Mutating a minibinder against a DNA primase

The target is a DNA primase from Pseudonocardiaceae, or possibly one domain of it: MTQPAPAWLRELAAARAHYEETFGWPVAVQVGQRQLAVALGQVLDAITMPAGLADQVNQQLGIAMLSGPVIAHPDGGRWTFLTQAATMMRGDLVDGLDGREVRHAGAGAYTVVPTESGDGGWRWISEPRPHQMLPSAYAVIATARRLCAASAAA

The starting binder has 68 residues: PDLSELVRRLGLTDEELRRIFDAFIRLEGIEFPPGEDVRVRAGWVWDIASPAEQAYLQRRMEEVARAR

Here is the predicted structure of the unmutated complex.
């Protein structure tokens, strides 16, 4: 039974430890998918949207000094914002944004986080920094709403 | 320490090994697909575990063996 771990598993385990030690993120190793995923709902939540809208949202958050970590999905069509966990949820945070494909994920969900090897095509658009204050989910969504409203009026 | 020798010396069954290592795997945030061979999982987890984690797993294995 003495079977050494494959190199990719050792790399995932080391990266999980790094995310946990540096940022306090509850990262899991998903062996079957050979990826890392952060558990949402306690430390952080996630907001995912089409890349074009996401780029504009990220620029506006940067101007407001509210930017945080942003992940590009492998196909390049969607970005995910990591936010503070939403603590007073009583409905769908993204109500009214269904047609713009803006989605919130919290407790009970995971989102994939990039590794240094870049396997699977997940990559950081904006990397997390130690001691960085994450934006609120509400700030990300409010920015998206404003940008969607402005586009419809144009 | 060599996990194969510990398991053999303590006479641990596959069910006992699964109980010990799956509890640890769940606590450490590792998700294996269903139906994975328990000995493969245990070997991989042991190999990536820190010395402190190996000591913990060894204590658990010894406790299970004594309880028989």
């Amino acid at each position: 039974m003495t079977q050494p771990a494959p190199a990719w598993l050792r790399e995932l385990a080391a990266a999980r430890a790094h995310y946990e030690e540096t940022f306090g993120w509850p990262v899991a190793v998903q062996v079957g998918q050979r990826q890392l995923a952060v558990a949402l709902g306690q430390v952080l939540d996630a907001i995912t949207m089409p890349a074009g809208l996401a780029d504009q949202v990220n620029q506006q958050l940067g101007i407001a000094m509210l930017s945080g970590p942003v992940i590009a999905h492998p196909d390049g069509g969607r970005w995910t914002f990591l936010t503070q966990a939403a603590t007073m949820m009583r409905g769908d945070l993204v109500d009214g944004l269904d047609g713009r494909e803006v989605r919130h994920a919290g407790a009970g969900a995971y989102t994939v986080v990039p590794t240094e090897s870049g396997d699977g095509g997940w990559r950081w658009i904006s990397e997390p920094r130690p001691h960085q204050m994450l934006p609120s989910a509400y700030a990300v969504i409010a920015t998206a709403r404003r940008l969607c409203a402005a586009s419809a009026a144009a | 320490p060599d996990l194969s020798e510990l398991v053999r010396r303590l006479g641990l069954t596959d069910e006992e090994l699964r109980r010990i290592f799956d509890a640890f795997i769940r606590l450490e945030g590792i998700e294996f697909p269903p139906g994975e061979d328990v000995r493969v999982r245990a070997g991989w987890v042991w190999d990536i575990a820190s010395p402190a984690e190996q000591a913990y797993l060894q204590r658990r294995m010894e406790e299970v063996a004594r309880a028989r």

The site comprises the target's N-terminal tail (M1 to P6), a helix bearing L9, R10 and R16, and a strand from V27 to Q30 leading into V31 and G32. A binder loop lies along that strand and makes backbone hydrogen bonds to it, while binder helix 3 rests against the tail and helix.

All structures and outcomes are computed rather than measured, and each change in binding reflects how a structure prediction model rates that variant's interface. Every mutant is made from, and compared with, the best design so far, called the parent.

The first mutant, G29->I + R39->I + D47->E, is predicted to be deleterious. In the parent, loop residue G29 pairs its backbone with target V29, and R39 of helix 3 touches target M1. D47, also in helix 3, sits against target P4 and A5, hydrogen-bonds to the A5 backbone and forms a salt bridge with R10. The mutant cannot be placed reliably on the target, and no one mutation can be blamed.

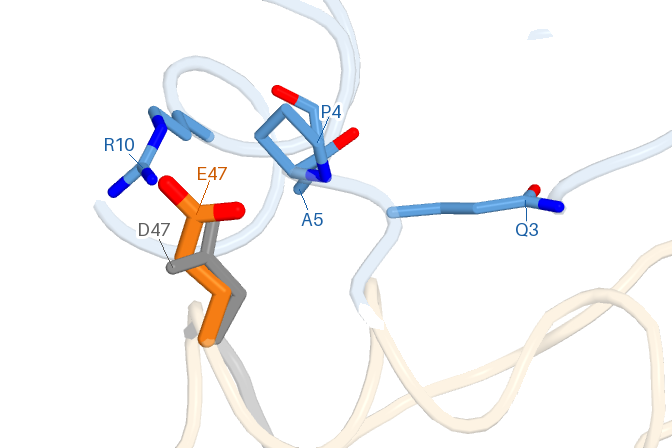
D47->E, overlaid on the parent's pose near target Q3, P4, A5 and R10, with the old side chain gray, the new one orange and the target's residues blue. Throughout, dashed lines are the polar contacts of just the one model drawn; the text follows the consensus of the predictions, so the two can differ.

With G29->R, predicted binding is greatly improved. The backbone bond to target V29 remains, and the new side chain lies across target P26, V27 and A28 and forms a salt bridge with E20. Binder E31 and I48 also gain contacts with target Q30 and A13, respectively. Covering surface that glycine leaves bare probably outweighs bringing a positive charge near target R16. This mutant becomes the parent.

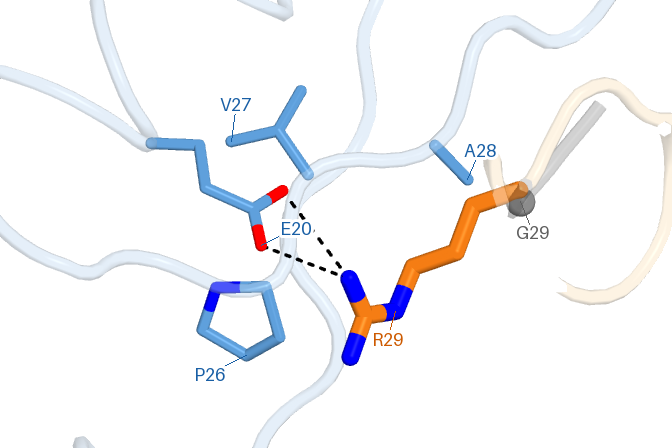
G29->R beside target E20, P26, V27 and A28.

D47->I is expected to hurt badly. Isoleucine can supply neither the aspartate's hydrogen bond to the target A5 backbone nor its salt bridge to R10, and the model finds no dependable binding mode. This suggests that helix 3 needs a polar anchor here.

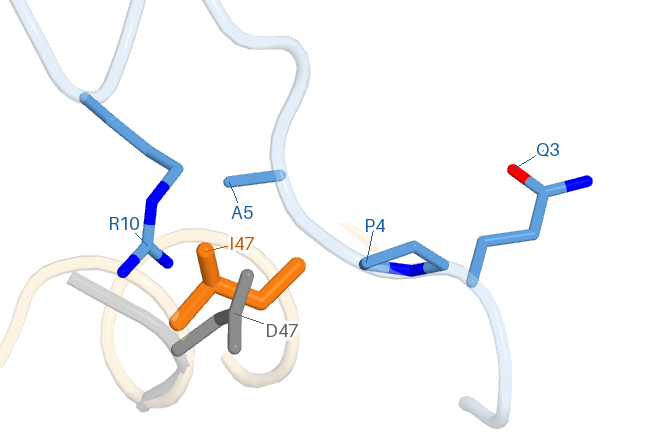
D47->I, overlaid on the parent's pose, with target Q3, P4, A5 and R10.

L3->I is predicted to be neutral and is not kept. This helix 1 position touches target M1 in the starting design, but neither the parent's leucine nor the isoleucine holds a consistent contact, so there seems little to gain or lose.

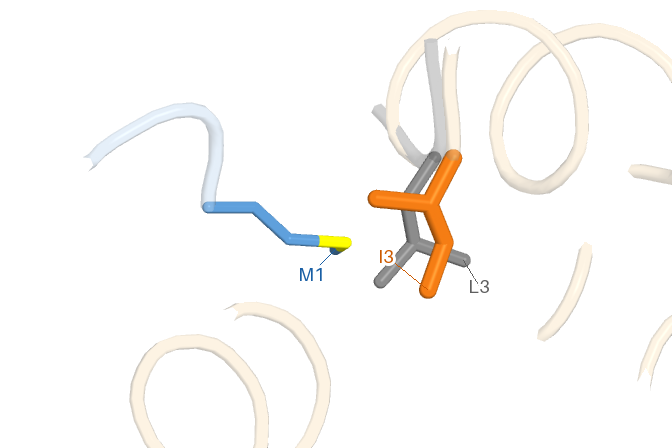
L3->I near target M1.

W44->S sharply reduces predicted binding. The tryptophan projects from helix 3 onto target A5, P6 and L9, a nonpolar patch where tail meets helix. Serine is presumably too small and polar to cover it, and the binder's placement becomes uncertain.

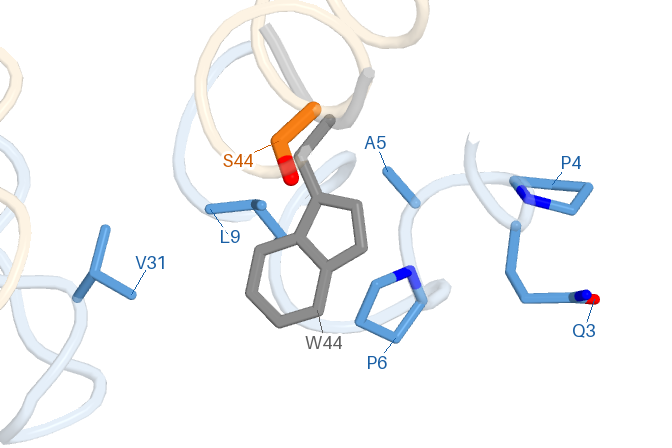
W44->S among target Q3, P4, A5, P6, L9 and V31.

V40->T is predicted to be beneficial and is carried forward. Neither side chain at this helix 3 position makes a lasting target contact, although binder W44, a turn away, gains a hydrogen bond to the target P4 backbone. The effect may be indirect, through the seating of the helix.

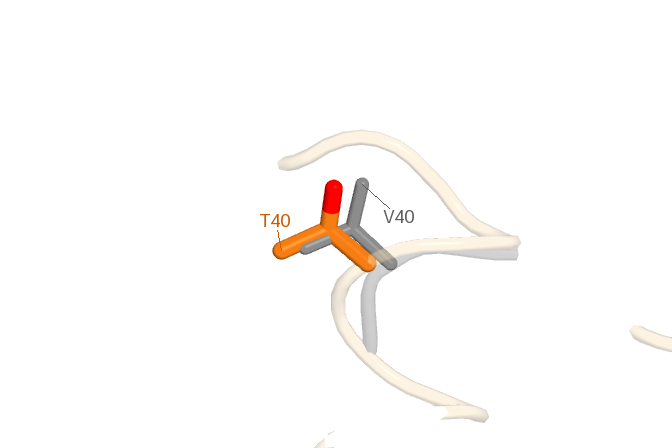
V40->T, with no target residue close enough to draw.

R29->N is expected to hurt. Asparagine retains the backbone bond to target V29 and the contact with A28, but loses P26 and the E20 salt bridge. Elsewhere, binder W44 and I48 lose their links to target P4 and A13, while binder I30 gains one to V29. Removing the charge near target R16 apparently does not make up for losing arginine's interactions.

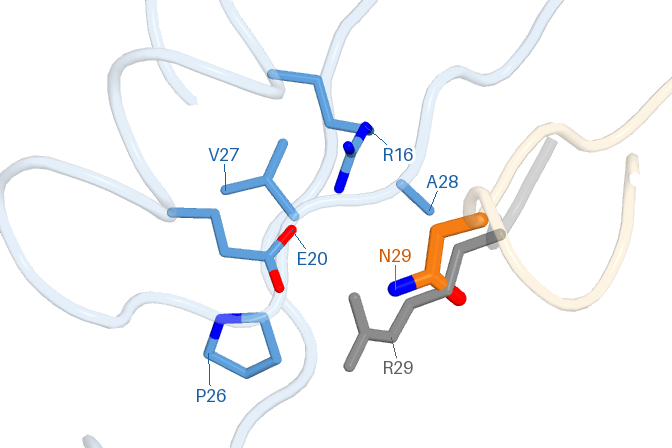
R29->N with target R16, E20, P26, V27 and A28.

With E28->Q, predicted binding is improved, giving a new parent. This helix 2 residue keeps its backbone hydrogen bond to target R16 but gives up the salt bridge. Binder I30 gains contact with target V29, while binder S4, W44 and I48 lose links to target T2, P4 and A13. The contacts do not explain the gain, though exposed salt bridges often contribute little because water competes for both charges.

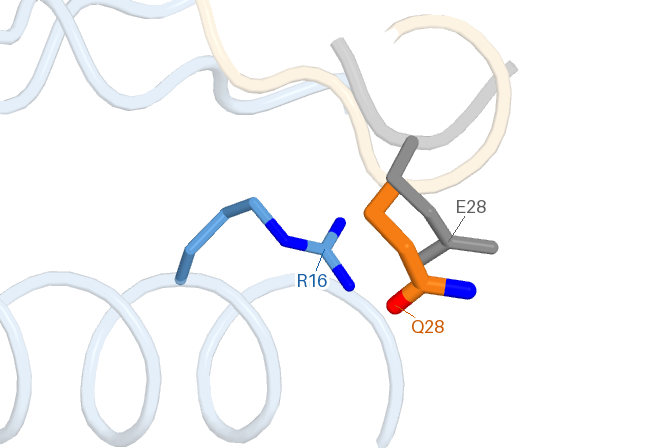
E28->Q beside target R16.

I30->V + E31->F + D47->N is predicted to be strongly deleterious. In the binder loop, V30 still touches target V29. F31 keeps the backbone bonds to target V29 and V31, but trades a hydrogen bond to Y110 for packing against A28 and Y110. Binder N47 holds on to target P4 and A5 yet loses both the salt bridge and the hydrogen bond to R10. Either polar loss could be responsible.

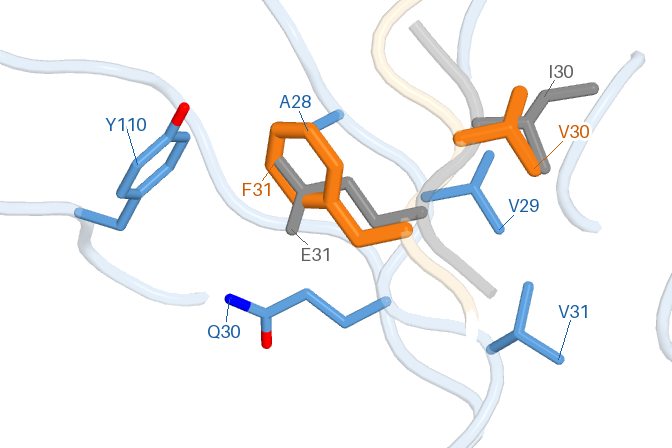
E31->F + I30->V with target A28, V29, Q30, V31 and Y110.

R29->L greatly reduces predicted binding. Leucine covers target P26, V27 and A28 as arginine does and keeps the backbone bond to V29. Contacts with the target's tail increase, while binder I30 loses target V29 and binder D47 loses its backbone bond to R10. Packing alone thus seems insufficient. Arginine's charged tip may matter, but this parent lacks the salt bridge to target E20, so that bridge cannot be the whole explanation.

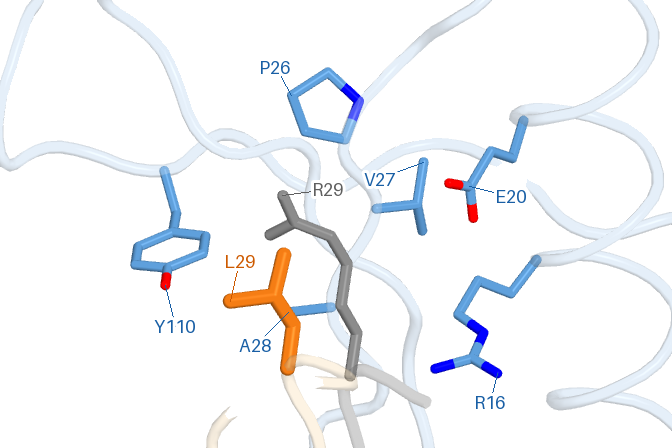
R29->L with target R16, E20, P26, V27, A28 and Y110.

V7->T + E31->F + P33->R is expected to hurt considerably. Position 7 in helix 1 loses target M1, and F31 again replaces the hydrogen bond to target Y110 with packing. In the loop, R33 bonds to the target G32 backbone but gives up proline's contact with V31, and probably its stiffening effect. Binder R29 regains the bridge to target E20, while D47 loses its backbone bond to target R10. The three mutations' effects cannot be separated.

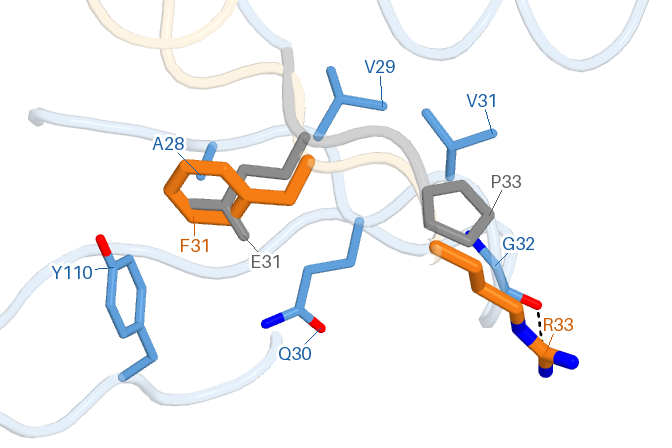
E31->F + P33->R with target A28 through G32 and Y110.

For I30->P + E31->Q + D47->A, predicted binding is much reduced. No trustworthy complex emerges, so explanations rest on the parent. Proline could distort the loop where it pairs with target V29, glutamine removes the charge beside target Y110, and alanine cannot form the salt bridge to target R10.

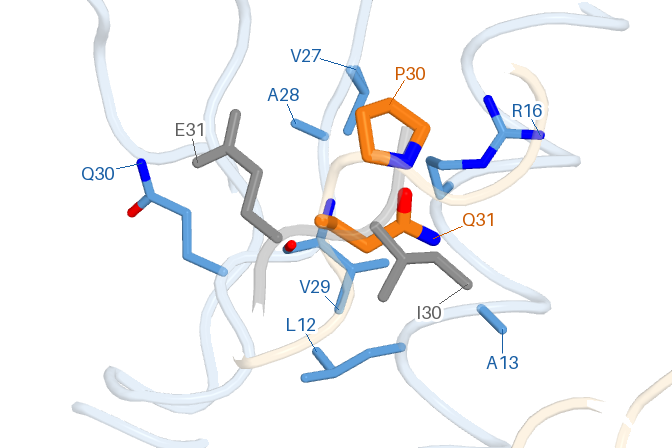
E31->Q + I30->P, overlaid on the parent's pose, with target L12, A13, R16 and V27 through Q30.

I30->L + E36->M + G43->S is expected to help, and all three mutations enter the parent. L30 preserves the contact with target V29, and loop position 36 has no regular partner before or after. In helix 3, G43 only grazes target M1 and Q3, whereas serine rests against T2 and Q3 and hydrogen-bonds to the Q3 backbone. Binder S4 also gains hydrogen bonds to target T2, and R29 now leans on target R16. A better hold on the tail is a plausible cause, though no mutant tests S43 alone.

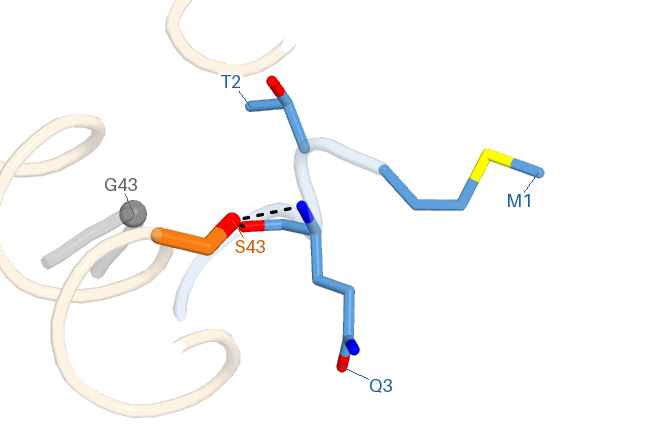
G43->S beside target M1, T2 and Q3.

I48->W is predicted to be highly deleterious. Isoleucine in helix 3 touches both target L9 and R10, but tryptophan keeps only R10, and binder S4 loses a hydrogen bond to target T2. The large ring probably fits poorly against the target helix.

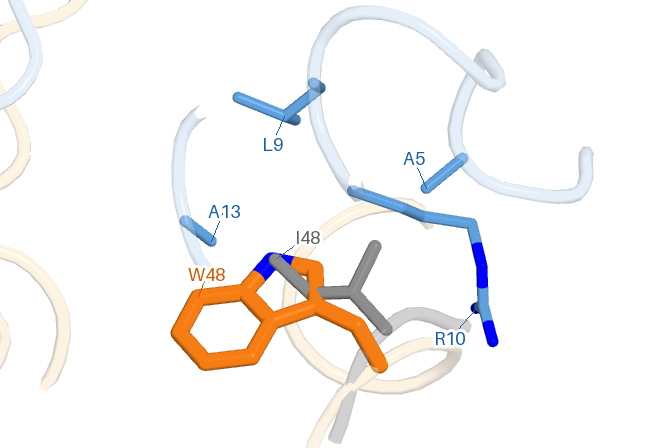
I48->W with target A5, L9, R10 and A13.

D2->S + L3->F + Q28->E leaves predicted binding essentially unchanged, so the parent stays. Binder positions 2 and 4 lose their hydrogen bonds to target T2, and F3 finds no stable contact. E28 restores the salt bridge to target R16, and binder W44 gains a bond to the target Q3 backbone. These changes may offset one another, or each may be small.

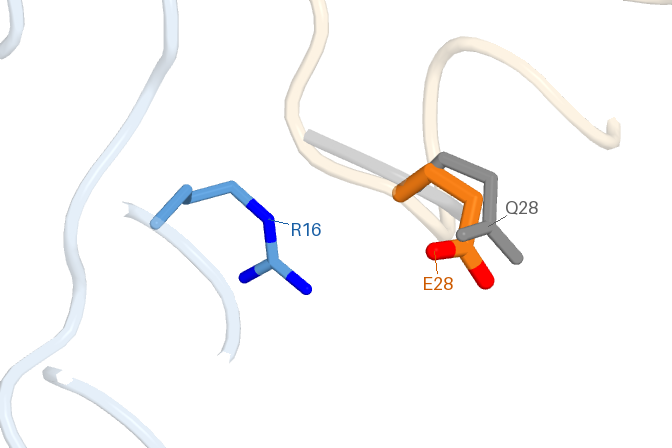
Q28->E beside target R16.

D2->N + E31->R + F32->Y is expected to hurt severely. Hydrogen bonds to target T2 disappear again, a loss the previous mutant tolerates. Binder R31 keeps the backbone pairing and a hydrogen bond to target Y110, and Y32 touches target V31 as phenylalanine does. The charge reversal or the added hydroxyl may be responsible, but the contacts do not settle it.

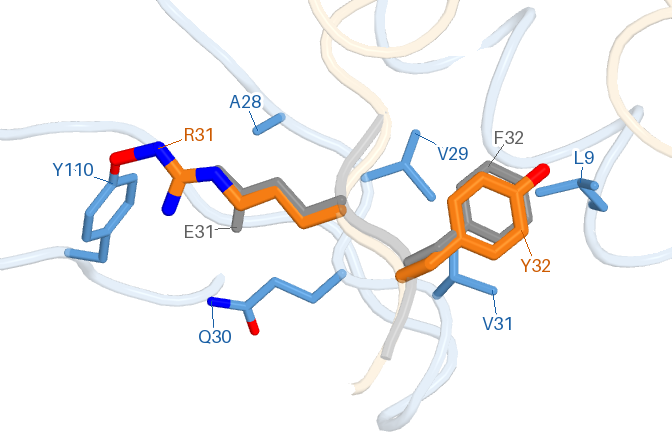
E31->R + F32->Y with target L9, A28 through V31 and Y110.

The best design carries G29->R + V40->T + E28->Q + I30->L + E36->M + G43->S, with a confidently modelled interface and predicted binding far better than at the start: PDLSELVRRLGLTDEELRRIFDAFIRLQRLEFPPGMDVRTRASWVWDIASPAEQAYLQRRMEEVARAR

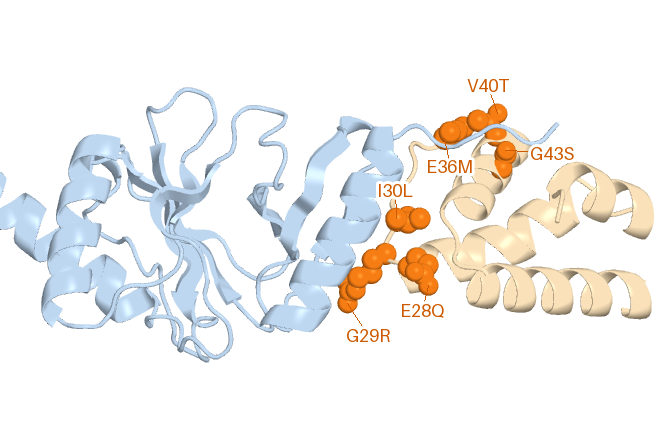
The final complex, with the target pale blue, the binder pale orange and side chains that differ from the start as orange spheres.

The predictions favor a binder that holds this target in two places. Along the target strand, binder positions 29 and 31 pair their backbones with V29 and V31. Arginine is preferred at 29 over glycine, asparagine or leucine. The favored loop also has an aliphatic residue at 30, glutamate at 31 facing target Y110, and nonpolar F32 and P33 against target V31. Every mutant replacing E31 has lower predicted binding, though each carries other mutations too.

Against the target's tail and helix, the predictions favor a large aromatic residue at binder position 44, aspartate at 47 to engage both the A5 backbone and R10, and a moderately sized aliphatic residue at 48. Binder Q28 and T40 are favored for less clear reasons, and S43 may help secure the tail, while position 3 appears tolerant. The changes they most clearly disfavor are replacing R29, shrinking W44 to serine, making D47 nonpolar and putting a bulky ring at 48.